# Shaping a nanobody against a bacterial TGS domain

The target was a TGS domain-containing protein from Bacilli, possibly just one domain of it: MGRINVKFPDGAEKQFDAGVTTEAIAKSISPSLAKRSVAGKFNDQIVDYRQPLTTDGSIGLIAADSEDGFNVLRQTAAQVLANAVKQ

The starting binder was a nanobody of 126 residues: QVQLQESGGGLVQAGGSLTLSCAVSGLTFSNYAMGWFRQAPGKEREFVAAITARIGSTYYTDSVKGRFTISRDNAKNTVFLQMNSLKPEDTAVYYCAALHVYFDPSSSDPRMYEYWGQGTQVTVSS

Predicted structure:
């Protein structure tokens, strides 16, 4: 598994191992940023916080309070509820 | 304690100009993109302009392009909105807001912005 180049909105680039998640990227910057975010927009596609990133691309964090963040949280809550019902 | 404090609002005749300022304290200013939003009575808060922290790229809503200029002075922790050729429809409370540079700034969504000022009234009379 190779390395990927990730470009942030204000132009900074960093390398990560392929398979890195948005959560891991956010935590690598600061734990407080990780707490504020719930998803990433990778190459203009919203990706789940735990989705592995395997290609070069641009990423921006998505705030929990935003419309996109709210939609991600709603989808995550539905998945957790579905899993709890099966148990 | 993070504070964003707008100033420079007031009453101006159509065709006139105003400069809004927003002084920022309690954060590392170079880590934040800055935006201006406005809210007219009975309307939702709308995006006006934004400027990135390091590159200084600027974004404007279509209705203000060519008339408004956003700028920032990182040494003074201040963001500015130069408003020229003002129209009555520019009448609103103007808010500055801050968004950490790692968050996606392409959204005009005010809910992405972490910190907000209290607003300054701009009134453009005909």

The site spans helical target residues (I29, L33, R36, E67, D68), strands (F8, G11, A12, K41, G60 to A63) and loops (P9, D10, S37, D65, S66). Nanobody positions are counted straight along the chain, without an antibody numbering scheme. Every structure and affinity call here was computed, and none was checked by experiment.

## The nanobody's CDR2 and CDR3 loops

The starting nanobody could not be placed reliably on the target, so its residues had no dependable contacts. The first candidate changed two of them in CDR3, Y102F/S106T, removing a hydroxyl from one and adding a methyl to the other. The pair was expected to reduce affinity. Placement stayed uncertain, leaving no contacts to explain why.

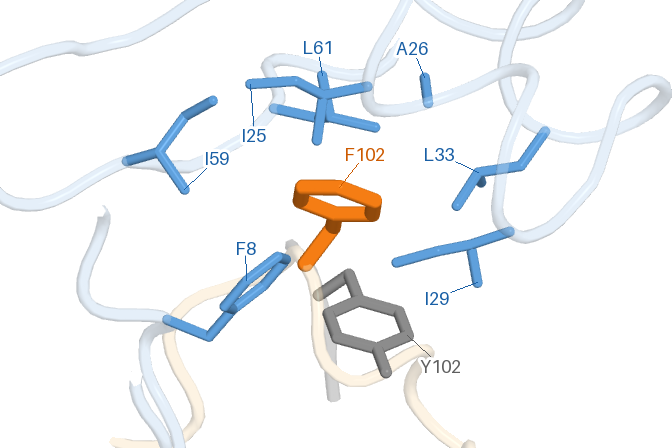
Y102F, with the old side chain in gray, the new one in orange, and target residues including F8, I29, L33 and L61 in blue. These views use one predicted model apiece and draw its polar contacts as dashes; the discussion ignores those that don't recur across predictions.

R54H/D104M replaced a positive residue in CDR2 and a negative one in CDR3, neither with a known partner. This too was predicted to reduce affinity, and the binder still had no settled position.

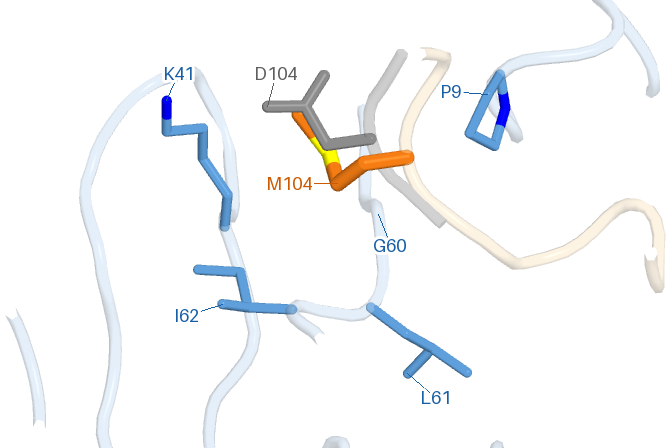
D104M with target residues P9, K41, G60, L61 and I62.

R54I/Y102Q, again made on the starting sequence, swapped an arginine for a hydrophobe and an aromatic ring for an amide. Expected affinity fell. With the complex still undefined, no structural reason could be given.

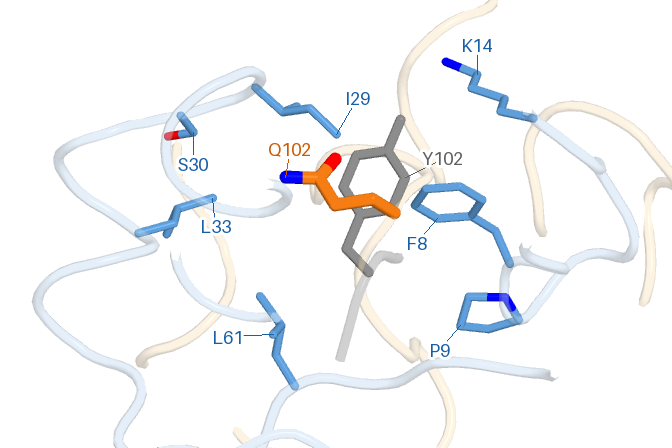
Y102Q with target residues including F8, I29, L33 and L61.

V101R put a long, positive side chain in place of a small CDR3 hydrophobe with no established contacts. It was expected to enhance affinity greatly and became the best design so far. The nanobody now took a well-defined position, with R101 lying against the target's D10 and forming a salt bridge to it. That charge pair probably helped fix the loop on the site.

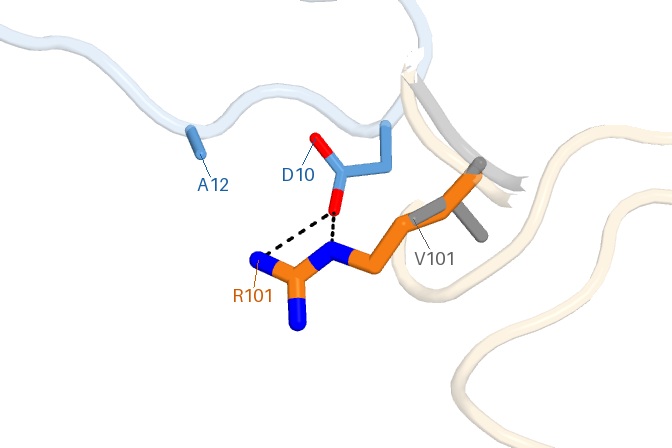
V101R with target residues D10 and A12.

## The L61 strand and the loop at D10

Y102E/F103E turned two CDR3 aromatics into acids. Y102 had rested against the target's F8, I29 and L33, its backbone hydrogen-bonded to that of L61, while F103 had covered L33, R36, S37 and L61 to A63. A large reduction in affinity was predicted. The defined binding mode vanished, probably because a mostly hydrophobic surface offers little in return for stripping water from carboxylates.

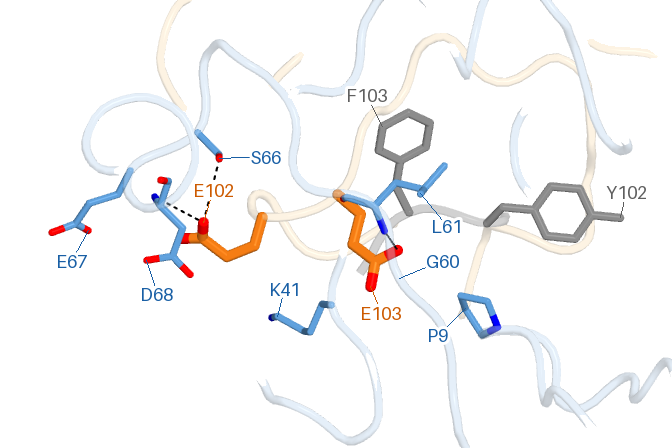
Y102E/F103E with target residues including P9, K41, L61 and E67.

In CDR2, T52I/R54K altered a threonine that grazed the target's P9 and an arginine that leaned on D10. Together they were expected to reduce affinity. Both new side chains touched D10, but the binder's I55 lost contact with G11. The bulkier isoleucine may have nudged the loop, though the two changes could not be separated.

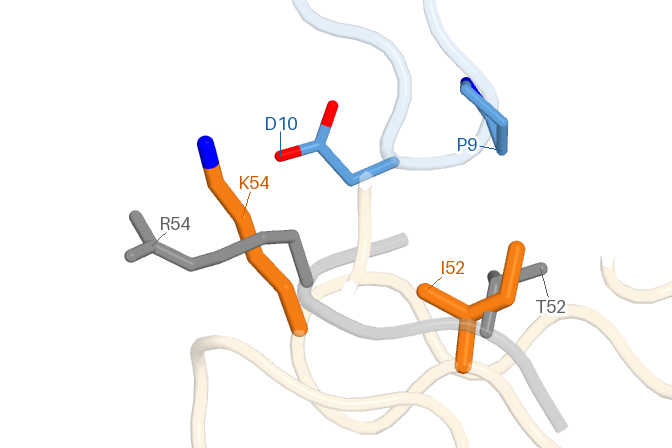
T52I/R54K with target residues P9 and D10.

D104F/P105Y added two rings to CDR3. D104 had sat against the target's K41 and G60, with a salt bridge to K41 and a backbone hydrogen bond to L61, and P105 had lain on P9. Predicted affinity dropped sharply. The binder could no longer be placed with confidence. Losing a charge pair, losing proline's rigidity and crowding the strand are all plausible causes.

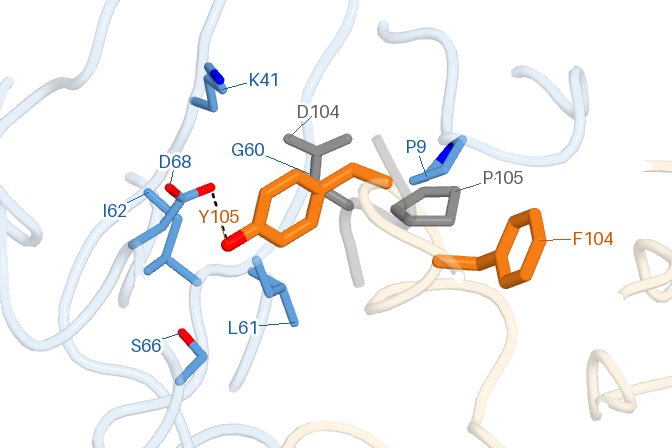
D104F/P105Y with target residues including P9, K41, G60 and L61.

## The acidic stretch around S66

D109E/R111D lengthened one CDR3 side chain and reversed the charge of another. D109 had touched the target's S66 and hydrogen-bonded to the backbone of E67, while R111 had formed a salt bridge with E67. The combination was expected to reduce affinity. Both bonds disappeared, D111 touched only S66, and E109 sat near the like charges of E67 and D68. Extra negative charge probably suits this acidic stretch poorly.

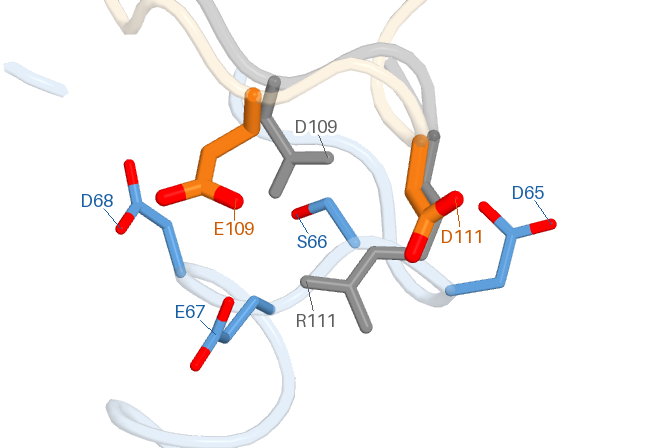
D109E/R111D with target residues D65 to D68.

Y102W/F103Q returned to the aromatics over the target's L33 and L61, enlarging one ring and replacing the other with an amide. The prediction was for much lower affinity. No reliable arrangement remained. Tryptophan may have been too large, or glutamine too polar for the surface that phenylalanine had covered.

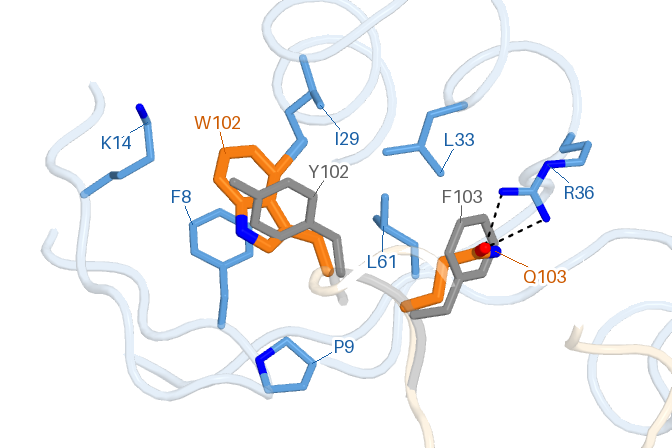
Y102W/F103Q with target residues including F8, I29, L33, R36 and L61.

M112Y placed a ring where a flexible CDR3 methionine had touched the target's I62, A63 and S66. On its own, it was predicted to reduce affinity. Y112 kept those contacts and hydrogen-bonded to D68 and, through its backbone, to R36, while the binder's R54 gained a salt bridge with D10. However, the binder's D104 lost its links to K41, G60 and the L61 backbone. Accommodating the new bonds may have pulled CDR3 away from more valuable ones.

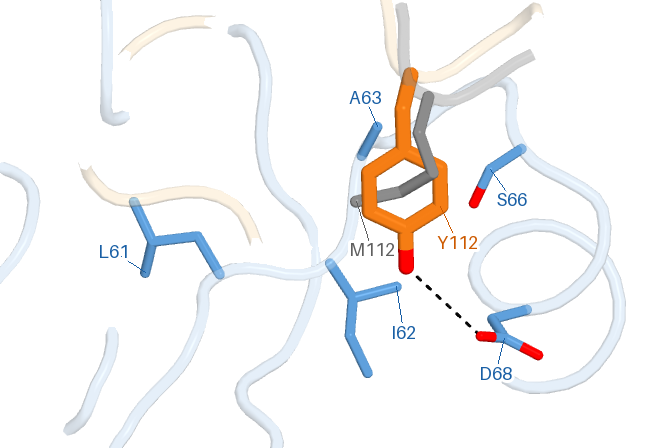
M112Y with target residues including I62, A63, S66 and D68.

## The side facing D10

R101K kept the positive charge that paired with the target's D10 but shortened the side chain. It was expected to reduce affinity. Lysine retained both the contact and the salt bridge, and the binder's R54 even gained a hydrogen bond to the G11 backbone, so the contacts do not explain the loss. Arginine's flat guanidinium group may simply grip a carboxylate better.

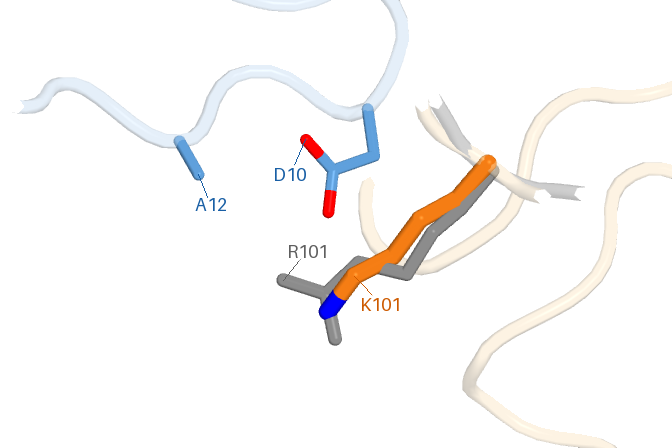
R101K with target residues D10 and A12.

S30L/A53S changed a CDR1 serine with no lasting target contact and a CDR2 alanine that only brushed the target's D10. The pair was expected to enhance affinity and was carried forward alongside V101R. L30 still had no consistent partner, and S53 still only skimmed D10. Elsewhere, the binder's R54 formed a salt bridge with D10 and its S106 a hydrogen bond with K41. The benefit was probably indirect, perhaps through loop shape, and could not be assigned to either change.

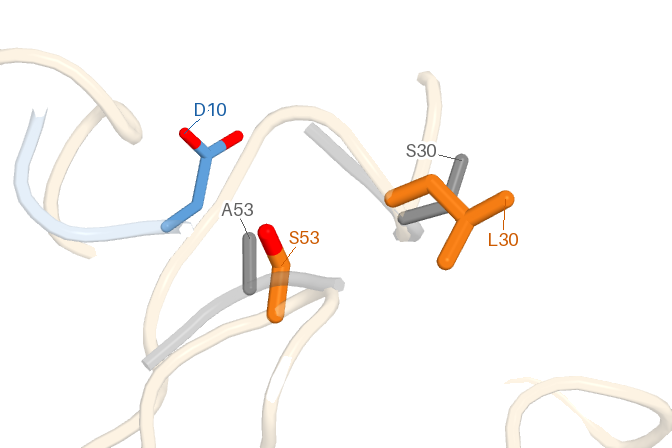
S30L/A53S with target residue D10.

## The surface around L33, R36 and I62

F103M/R111W removed the ring spanning the target's L33, R36, S37 and L61 to A63, and added one where arginine had touched D65 to E67. Expected affinity went down. M103 held the hydrophobic contacts but missed R36 and S37, W111 reached only D65, and the binder's Y102 no longer nestled against L61. Thinner coverage at either position could account for the result.

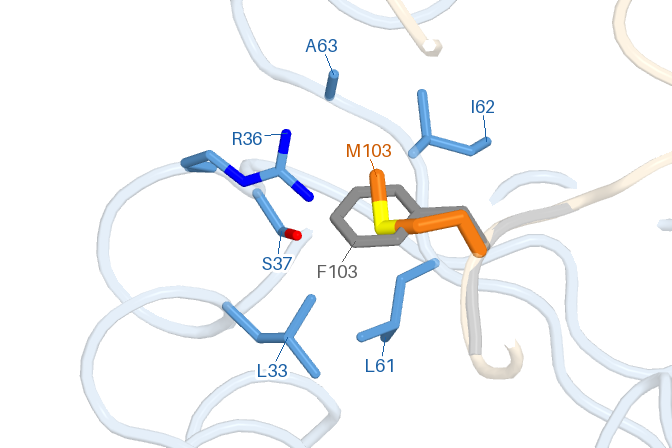
F103M with target residues L33, R36, S37 and L61 to A63.

H100F/M112F introduced phenylalanine at two CDR3 positions, where histidine had touched the target's L33 and methionine had touched I62, A63 and S66. An enhancement in affinity was predicted, making this the best design so far. Both rings kept their predecessors' partners, although the binder's R54 lost its salt bridge with D10 and R111 lost touch with E67. Better hydrophobic packing is a likely reason, but neither change was tried alone. Unlike the earlier tyrosine, F112 had no hydroxyl to satisfy, and D104 kept its bonds.

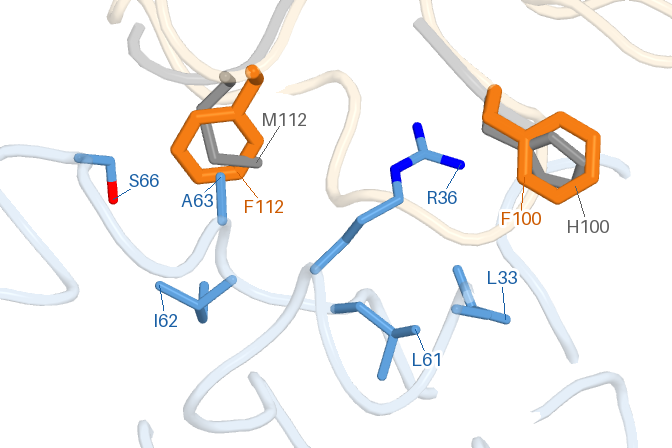
H100F/M112F with target residues including L33, I62, A63 and S66.

F103E/E114G moved a negative charge within CDR3. F103 had lain across the target's L33, R36 and L61 to A63, and E114 had formed a salt bridge with R36. This candidate was expected to reduce affinity substantially. E103 took over the bridge to R36 but missed I62 and A63, and G114 only grazed D65. The binder's Y102 slipped off L33 and L61, D109 left S66, and R111 and F112 reached the target's V72 and L73. The loop appeared to have shifted, with the new charge pair failing to make up for what was removed.

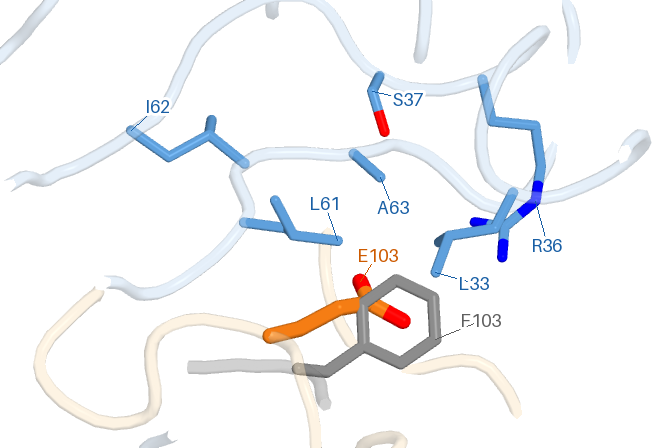
F103E with target residues L33, R36, S37 and L61 to A63.

E114P changed only the glutamate paired with the target's R36. Predicted affinity fell steeply. Proline made no lasting target contact, and gains in CDR2 (T52 against P9, R54 bridging to D10) did not compensate. The lost salt bridge probably mattered, though proline may also have strained the base of CDR3.

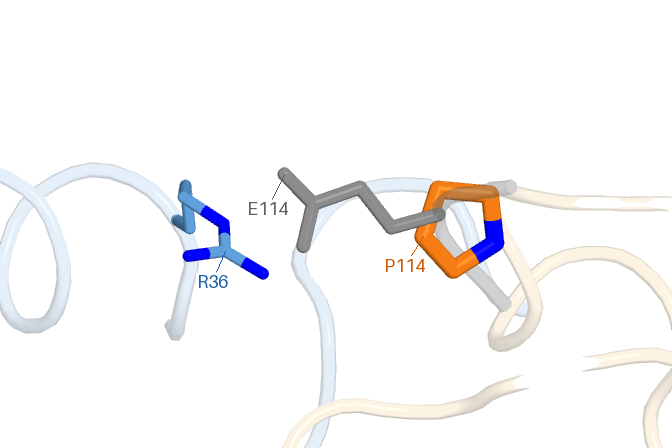
E114P with target residue R36.

F103V shrank the side chain covering the target's L33, R36 and L61 to A63 while keeping it hydrophobic. A large reduction in affinity was expected. Valine made only glancing contact with P9, L33 and L61. The binder's Y102 lost its packing against L61, and D104 ended up near the like charge of D68, although R54 regained its bridge to D10. As with the other replacements here, the likely lesson is that this patch needs phenylalanine's broad, flat surface.

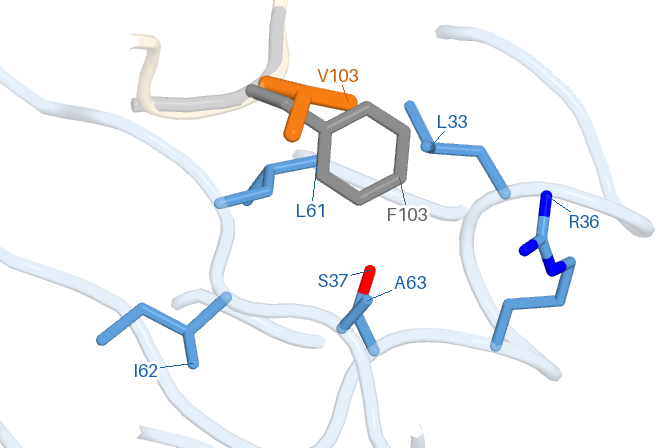
F103V with target residues L33, R36, S37 and L61 to A63.

## What this target wants from a binder

The best design overall carried S30L/A53S/H100F/V101R/M112F. It had a confidently modelled interface and was expected to enhance affinity greatly over the start.

Its sequence was: QVQLQESGGGLVQAGGSLTLSCAVSGLTFLNYAMGWFRQAPGKEREFVAAITSRIGSTYYTDSVKGRFTISRDNAKNTVFLQMNSLKPEDTAVYYCAALFRYFDPSSSDPRFYEYWGQGTQVTVSS

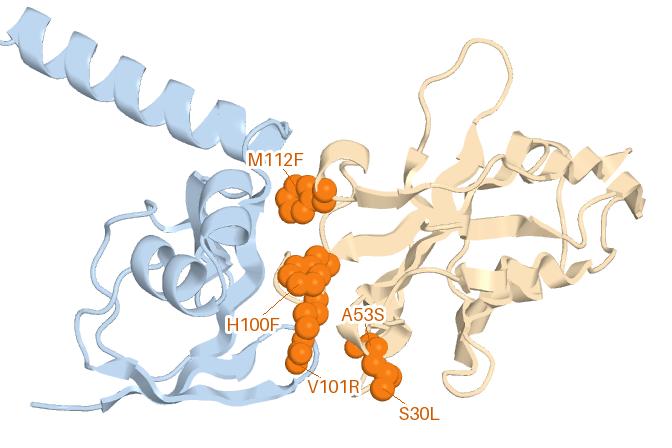
The final complex, with the target in pale blue, the binder in pale orange and the side chains that differ from the start as orange spheres.

The predictions favor an aromatic core in CDR3. The binder's Y102 covers the target's F8, I29, L33 and L61, and F103 spans L33, R36 and L61 to A63. Phenylalanines at 100 and 112, favored as a pair, add cover on L33 and on I62, A63 and S66. The backbones of Y102 and D104 hydrogen-bond to L61, tying the loop to the target's strand.

Around that core, they favor matched charges: arginine at binder position 101 for D10, preferred over lysine, aspartate at 104 for K41, and glutamate at 114 for R36. The binder's P105 against P9, D109 and R111 along D65 to E67, and R54 and I55 by D10 and G11 complete the rim, though their separate contributions were not isolated.

The predictions argue against small or polar residues at 103, bulky rings at 104 and 105 together, tyrosine at 112, proline at 114, and added negative charge near the target's E67 and D68. Extra polar bonds were no guarantee of higher predicted affinity, especially when they came at the expense of CDR3's hold on the L61 strand.